The starting design is a 115-residue nanobody, modelled against a DUF2849 domain-containing protein from Hyphomicrobiales. Every structure here is computed, and every change in binding reflects how a prediction rates the interface, with nothing measured.

Target: MKRDAKAAIPQVLTANDLHSGLVVFRTPAGEWSTHINAAEVVDTPEAAAVLTEAGAEDERRNLVVGAYLVNVKREEDAIVPLVLREAIRAAGGPTAGTSVALAHAPSVS

Starting nanobody: QLQLVESGGGLVQAGGSMRLSCAASRNVPFPYEGWHRQAPGKQRELVAKILLDGISYADSVKGRFTISRDNTKNTVYLQMNSLKVEDTAVYYCAAVSIGGKRLYWGQGTQVTVSS

Folding the sequences together gives this model.
């Protein structure tokens, strides 16, 4: 049965906002957030295809540029990109790097 | 700061060809490089892009336009063939740098296609 192939690596959709140029992630509400932890996470090929097409439509509507899927893992309440380049790219929002987030505990500012 | 400078625009007759260049002021990796255009009275639209080495085109230019990159010159090209009057626009290059977390735009170059 093809349903057994559902164990796809979790993914989020990222892009750059056309106006601000900031790194953004598509949320479950169909909005774009600078915080990776607000991202919709998809973990089946079918859901990933739907998310990809939604990103392409948002590009055509001039909301974002360069929409693409990024492989992630969950660590507690955090969504963490698997590839270093993507983790660095996401670092402008919620902390994705374990050393920065854990070392500073800057929840107090 | 990163600067993008477009060149190669001008006046061309319909059916003709033209190549645009976008030179970057720094040799840095760009996960996104793209050509966009804005015709008078219209919104800016994507024409062609290189995204993580994947290339794609707007439907209106497929088969006529080709985007390419010369890494030794930090330059992205847009080869435009079989030009039509409706291709008349200001053409802008855009790039996103990994470290900059920003979208950069050139100042644009005018392409005018006459019948």
């Amino acid at each position: 049965m093809k349903r057994d192939a559902k164990a796809a690596i979790p993914q989020v959709l990222t892009a750059n906002d056309l106006h601000s140029g900031l790194v953004v992630f598509r949320t479950p509400a169909g909005e774009w957030s600078t915080h990776i932890n607000a991202a919709e996470v998809v973990d089946t090929p079918e859901a990933a295809a739907v998310l990809t097409e939604a990103g392409a439509e948002d590009e055509r509507r001039n909301l974002v540029v360069g929409a693409y899927l990024v492989n992630v893992k969950r660590e507690e309440d955090a969504i963490v990109p698997l590839v270093l380049r993507e983790a660095i790219r996401a670092a402008g929002g919620p902390t994705a790097g374990t050393s920065v987030a854990l070392a500073h505990a800057p929840s107090v500012s | 700061q990163l600067q993008l400078v477009e060149s190669g625009g001008g006046l061309v007759q319909a059916g003709g060809s033209m190549r645009l260049s976008c030179a970057a002021s720094r040799n840095v990796p760009f996960p996104y490089e793209g050509w966009h255009r804005q015709a008078p009275g219209k919104q800016r639209e994507l024409v062609a892009k290189i995204l993580l080495d994947g290339i794609s085109y707007a439907d209106s230019v497929k088969g006529r336009f080709t985007i390419s990159r010369d890494n030794t010159k930090n330059t992205v090209y847009l080869q435009m063939n079989s030009l039509k009057v409706e291709d008349t626009a200001v053409y802008y290059c855009a790039a996103v740098s990994i470290g900059g977390k920003r979208l950069y735009w050139g100042q644009g170059t005018q392409v005018t296609v006459s019948s």

Residues are numbered sequentially along each chain, without an antibody scheme. In the binder's CDR1, Tyr32 rests on target Val65 and Gly66. In CDR2, Lys49 forms a salt bridge with target Glu59, while Leu51 and Leu52 cover target Tyr68. In CDR3, Val96 meets target Asn16, Lys101 lies against target Ile88, and Leu103 nestles among target Leu18, Gly21 and Val65. Framework Arg44 adds a backbone hydrogen bond to target Asn62.

Each step alters the parent sequence, meaning the best design so far.

## Step 1: Gly99Asp

True or false: Gly99Asp in CDR3 changes predicted binding very little? False; it improves greatly.

Gly99 has no steady target contact, and aspartate only grazes target Arg85 and Arg89. However, binder Pro31 now packs against Arg85, and binder Ile98 makes a backbone hydrogen bond to it. A negative charge near two arginines plausibly helps settle the loop. This variant becomes the parent sequence.

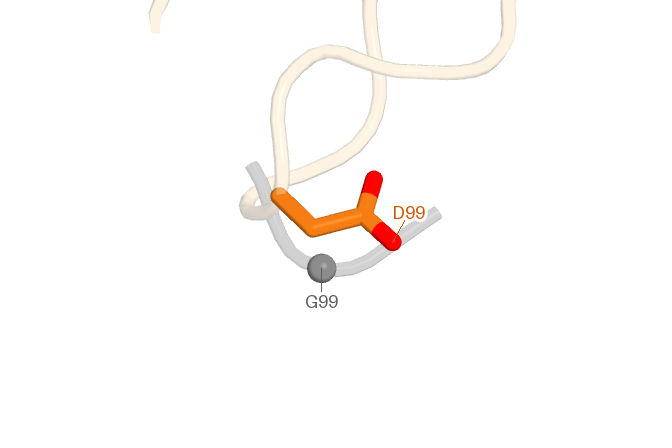
Gly99Asp, with the old side chain gray and the new orange; target residues, blue in close-ups, are too distant to be drawn here. Here and below, any dashes link polar atoms that lie close in one sampled model; some don't hold up in repeat predictions, and the text doesn't count them.

## Step 2: Leu51Val

What consequence does Leu51Val in CDR2 have? Predicted binding becomes weaker.

Leucine lies against target Gly66 and Tyr68, whereas valine, one carbon shorter, apparently cannot reach them. Binder Leu52 also loses Tyr68, among other changes. Leu51 stays.

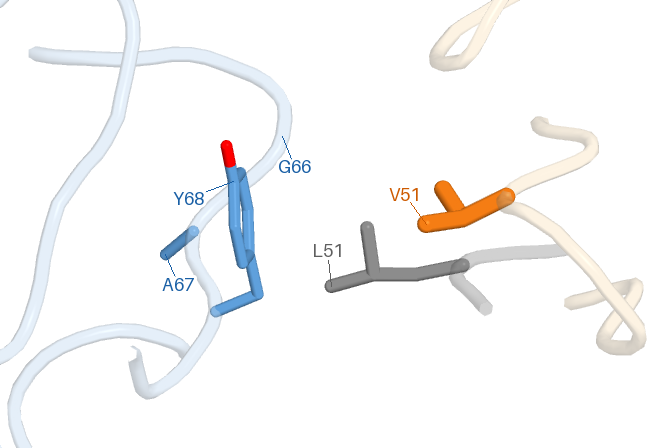
Leu51Val beside target Gly66, Ala67 and Tyr68.

## Step 3: Leu103Asn

True or false: Leu103Asn in CDR3 strengthens binding? False; predicted binding gets much weaker.

Leucine fills a largely nonpolar patch formed by target Leu18, Gly21 and Val65. Asparagine is similar in size but polar, which probably suits that patch poorly. The variant cannot be placed reliably, so its contacts are unknown, and it is dropped.

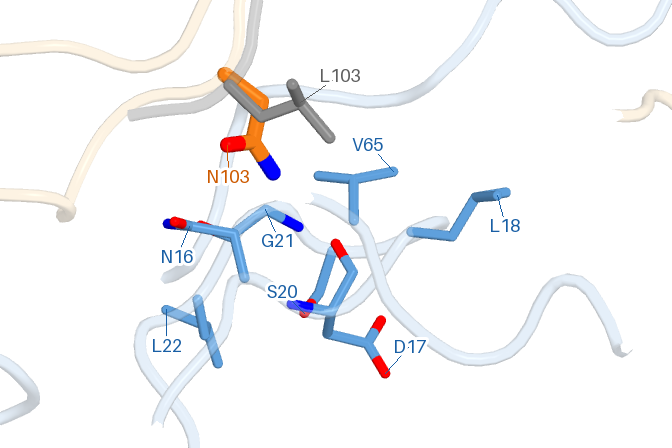
Leu103Asn laid onto the parent's pose, near target Leu18, Gly21 and Val65.

## Step 4: Lys49Asn

How, does Lys49Asn in CDR2 change binding? It sharply erodes predicted binding.

The salt bridge to target Glu59 becomes a hydrogen bond, and binder Leu46 comes to rest against that glutamate. A neutral partner seems a poor substitute for a positive charge, and Lys49 is kept.

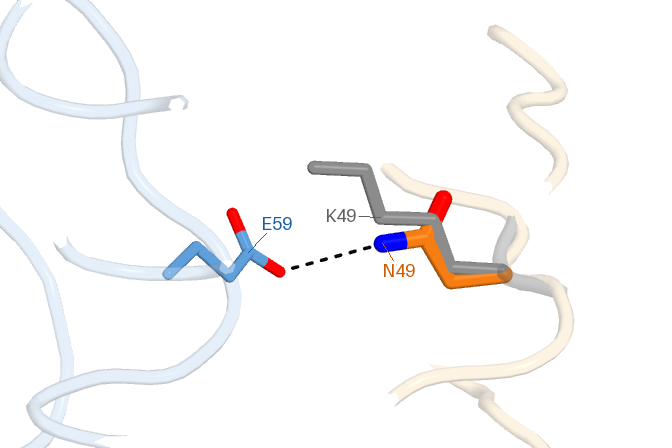
Lys49Asn with target Glu59.

## Step 5: Pro31Tyr

Does Pro31Tyr in CDR1 tighten or loosen the modelled complex? It loosens it considerably.

Proline leans on target Arg85. Tyrosine instead hydrogen-bonds to target Asn16 and Arg89 and touches Tyr68, but binder Ile98 loses its bond to Arg85 and binder Lys101 leaves target Gly92. The new contacts may come at the expense of CDR3's fit. Pro31 remains.

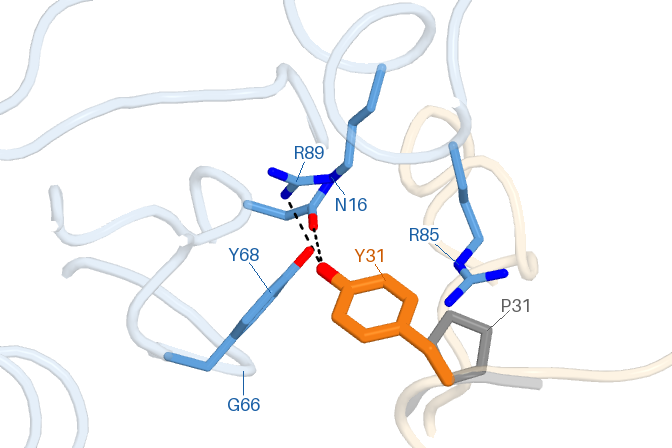
Pro31Tyr among target Asn16, Tyr68, Arg85 and Arg89.

## Step 6: Gly100Tyr

True or false: Gly100Tyr in CDR3 makes little difference? False; predicted binding deteriorates badly.

Glycine's backbone hydrogen-bonds to target Asn16 and Arg89, while tyrosine finds no lasting partner. The binder shifts, rearranging its contacts with target Arg85 and gaining bonds to the backbone of target Ser20 and Gly21. These evidently do not compensate, and the parent sequence stands.

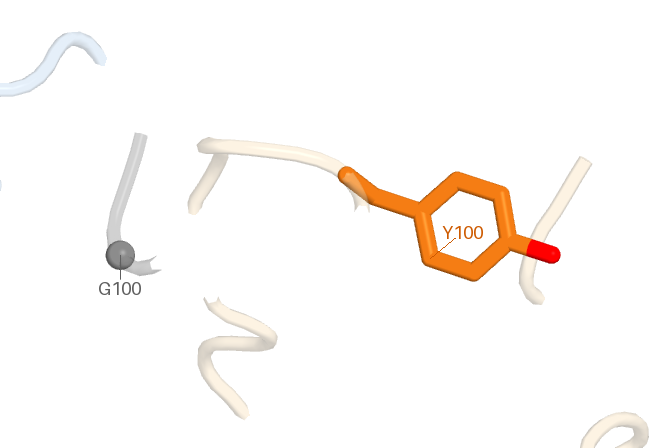
Gly100Tyr, with no target residue near enough to draw.

## Step 7: Gly100Glu

What does Gly100Glu do to binding? Very little; the prediction is about the same.

Glycine's backbone bonds again disappear, and glutamate merely brushes target Gly97. In the shifted pose, binder Lys101 bonds to target Asn16 and binder Arg102 to target Ser20, while contacts with target Arg85 and Leu18 are lost. Gains and losses may roughly cancel. The replacement is not kept.

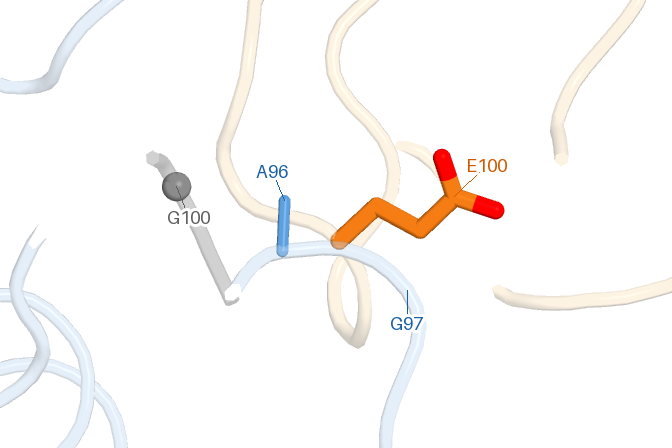
Gly100Glu near target Ala96 and Gly97.

## Step 8: Gly100Thr

True or false: Gly100Thr strengthens binding? True; predicted binding improves.

Threonine also gives up glycine's bonds and holds no steady contact itself. As the pose shifts, binder Ile98 packs against target Arg85, Lys101 makes a backbone bond to target Asn16, and Arg102 bonds to the backbone of target Ser20. Earlier contacts with target Arg85 and Gly92 go.

Threonine may favor a useful loop shape, but tyrosine and glutamate produce some of the same gains, so contacts alone do not explain their order. Thr100 joins Asp99 in the parent sequence.

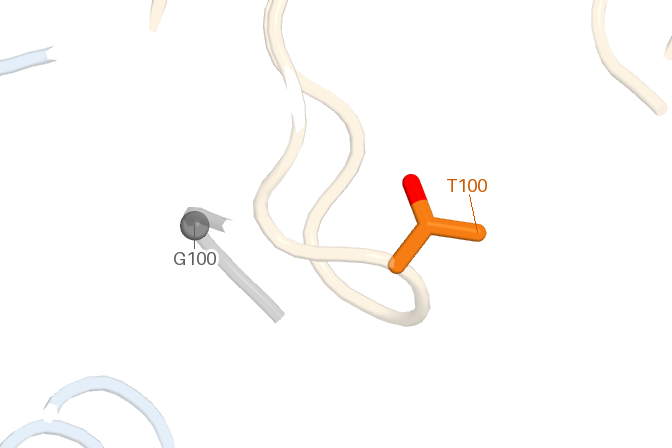
Gly100Thr, with no target residue within drawing range.

## Step 9: Arg102Ala

How does Arg102Ala in CDR3 change binding? It erodes it, according to the prediction.

Arginine bonds to the backbone of target Ser20 and lies along Leu22. Alanine only skims target Asn16 and Gly21, and the pose moves, probably because a methyl group offers neither the reach nor the hydrogen bond. Arg102 stays.

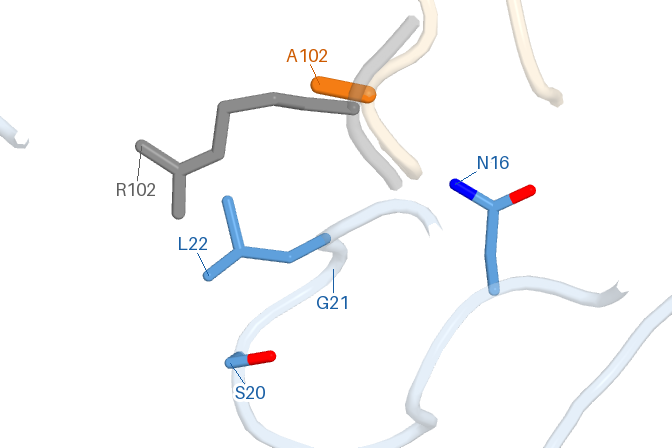
Arg102Ala with target Asn16, Ser20, Gly21 and Leu22.

## Step 10: Leu52Trp

Is the modelled complex tighter or looser with Leu52Trp in CDR2? It is looser.

Tryptophan keeps leucine's contact with target Tyr68 and adds one with Arg85, so the contacts do not explain the decline. Touching more of the target is no guarantee of a better fit. Leu52 is retained.

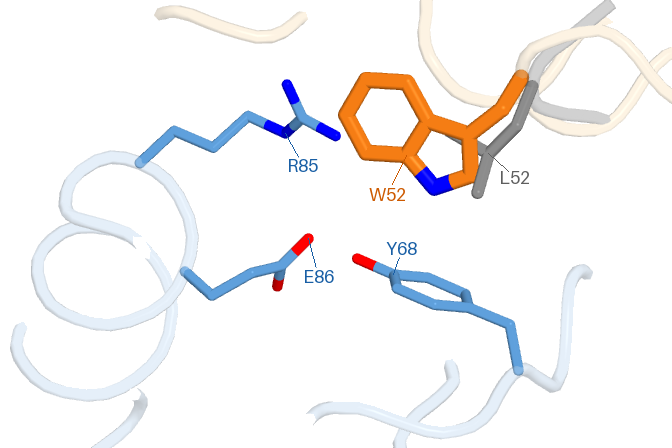
Leu52Trp beside target Tyr68, Arg85 and Glu86.

## Step 11: Val96Thr

True or false: Val96Thr in CDR3 leaves binding nearly unchanged? False; predicted binding deteriorates.

Both side chains touch target Asn16, but the binder shifts and its Leu103 loses target Leu18. Threonine has almost valine's shape, which suggests that a hydroxyl in place of a methyl is unwelcome here. Val96 remains.

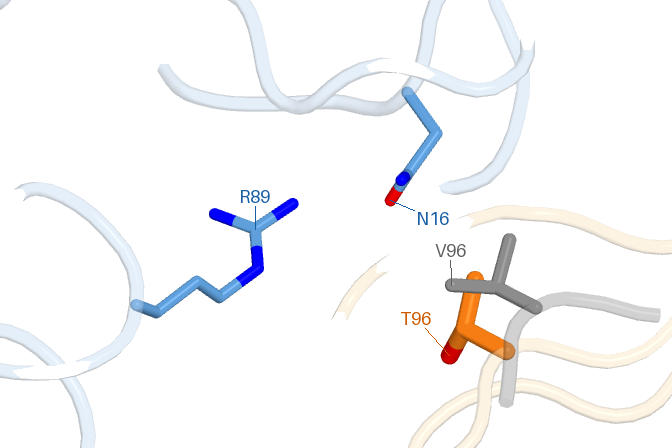
Val96Thr with target Asn16 and Arg89.

## Step 12: Lys49Tyr

What follows from Lys49Tyr? Predicted binding becomes far weaker.

Tyrosine lacks the charge for lysine's salt bridge to target Glu59, and no trustworthy pose emerges. Together with the asparagine result, this points to the charge pair as important. Lysine stays.

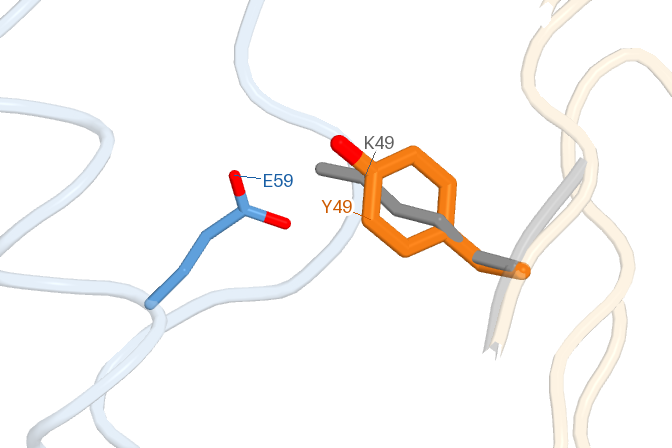
Lys49Tyr laid onto the parent's pose beside target Glu59.

## Step 13: Ile98Asp

True or false: Ile98Asp in CDR3 strengthens binding? True; computed binding improves.

Isoleucine packs against target Arg85, whereas aspartate makes only glancing contact with it. Meanwhile binder Lys101 gains target Gly93. No salt bridge appears, but longer-range attraction to the arginine could contribute. Asp98 enters the parent sequence.

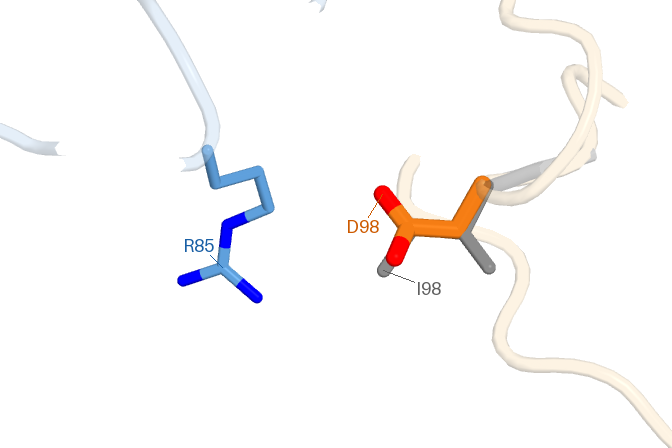
Ile98Asp near target Arg85.

## Step 14: Leu51Arg

Briefly, how does Leu51Arg change binding? It severely erodes predicted binding.

Arginine abandons target Gly66 and Tyr68 for a salt bridge with Glu59, already the partner of binder Lys49. The pose shifts, and binder Leu52, Lys101 and Arg102 lose contacts with target Tyr68, Gly93 and Ser20, respectively. The added charge pair apparently cannot repay these losses, and Leu51 is kept.

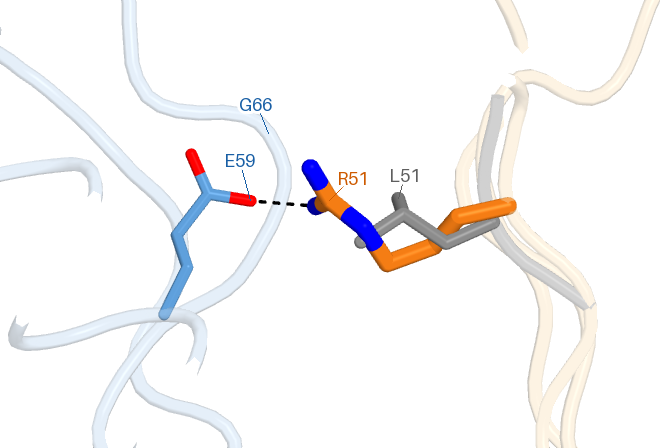
Leu51Arg with target Glu59 and Gly66.

## Step 15: Leu103Met

Does Leu103Met tighten or loosen the modelled complex? It loosens it.

The binder adopts a different pose. Methionine still touches target Leu18 and Gly21, adding Asn16 and a backbone bond to Thr95. It loses target Val65 and the backbone-to-backbone bond that leucine makes with Gly21 in this parent. Leucine's branched shape seems to matter alongside its nonpolar character, and it stays.

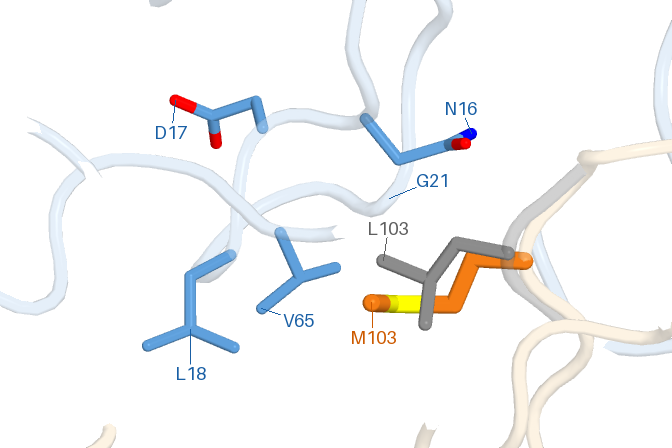
Leu103Met among target Asn16, Leu18, Gly21 and Val65.

## Step 16: Leu103Asn

True or false: with Asp98 and Thr100 now in the binder, Leu103Asn changes binding very little? False; predicted binding again falls steeply.

Leucine sits against target Leu18, Gly21 and Val65, while the asparagine variant once more has no dependable placement. The altered loop appears to need its nonpolar anchor as before, and the parent sequence stands.

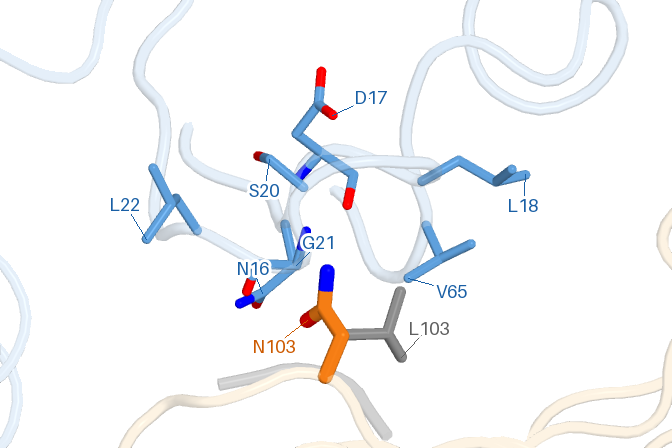
Leu103Asn overlaid on the current parent's pose, near target Leu18, Gly21 and Val65.

## Step 17: Lys101Glu

What consequence does Lys101Glu in CDR3 have? Essentially none; predicted binding is about the same.

Both residues make a backbone bond to target Asn16 and lie against Arg89. Glutamate gives up packing on target Ile88, Gly93 and Pro94 but forms salt bridges with Arg85 and Arg89, and binder Asp98 also pairs with Arg85. This looks like an even trade of packing for charge. Lys101 remains.

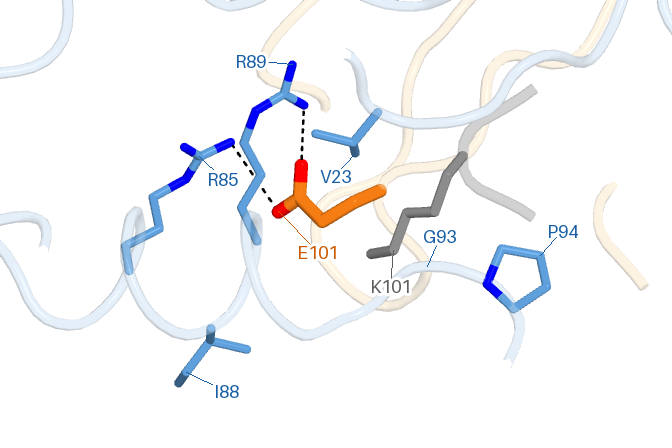
Lys101Glu with target Arg85, Ile88, Arg89, Gly93 and Pro94.

## Step 18: Arg102Leu

True or false: Arg102Leu strengthens binding? False; predicted binding gets much weaker.

Leucine settles against target Arg89 in a shifted pose, giving up arginine's contacts with Ser20 and Leu22, and binder Lys101 loses target Gly93. Like alanine, it has no side-chain hydrogen-bond donor, a likely part of the cost. Arg102 is retained.

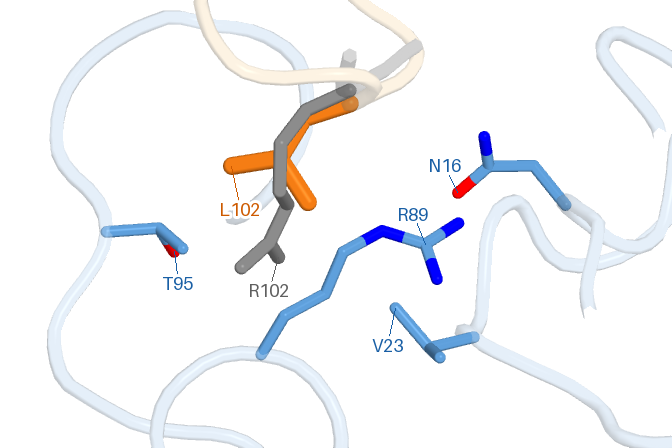
Arg102Leu near target Asn16, Val23, Arg89 and Thr95.

## Step 19: Tyr32His

In short, how does Tyr32His in CDR1 change binding? It greatly erodes predicted binding.

Histidine keeps target Val65 but loses Gly66. Binder Leu51 also comes off target Gly66 and Tyr68, and Leu52 off the same tyrosine, suggesting that the larger ring supports the neighbouring CDR2 packing. Tyr32 stays.

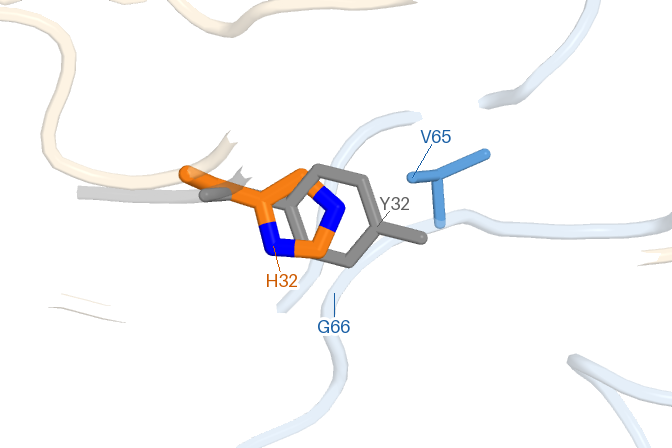
Tyr32His beside target Val65 and Gly66.

## What the target wants

The best design carries Ile98Asp/Gly99Asp/Gly100Thr. It is predicted to bind far better than the start, with a confidently modelled interface.

Final nanobody: QLQLVESGGGLVQAGGSMRLSCAASRNVPFPYEGWHRQAPGKQRELVAKILLDGISYADSVKGRFTISRDNTKNTVYLQMNSLKVEDTAVYYCAAVSDDTKRLYWGQGTQVTVSS

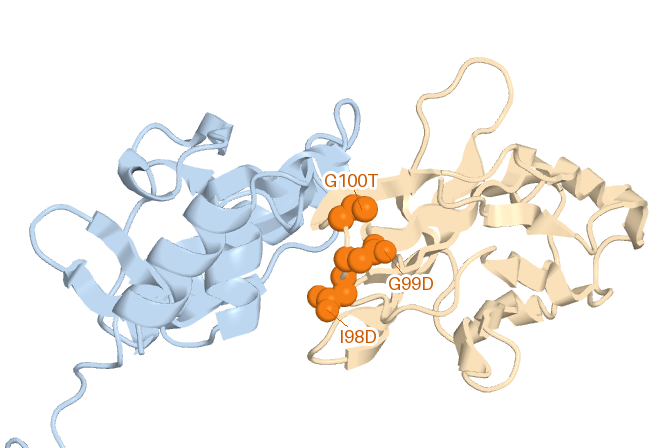
The final complex, with the target pale blue, the binder pale orange and the Ile98Asp/Gly99Asp/Gly100Thr side chains as orange spheres.

The predictions favor closely fitted packing: binder Tyr32, Leu51 and Leu52 over target Val65, Gly66 and Tyr68, Val96 against target Asn16, and Leu103 in the patch around target Leu18, which framework Trp105 also touches. They favor a positive Lys49 opposite target Glu59, and a long hydrogen-bond donor, Arg102, reaching the backbone of target Ser20. Binder position 101 accepts either lysine's packing or glutamate's salt bridges.

The predicted gains come from CDR3 side chains that scarcely touch the target: aspartates at 98 and 99, near its arginine-bearing helix, and threonine at 100, which seems to act through its neighbours. The predictions argue against removing the charge at 49, shortening or charging 51, putting polar side chains at 96 or 103, and adding bulky aromatics at 31, 52 or 100. Even conservative replacements at 32 and 103 are disfavored.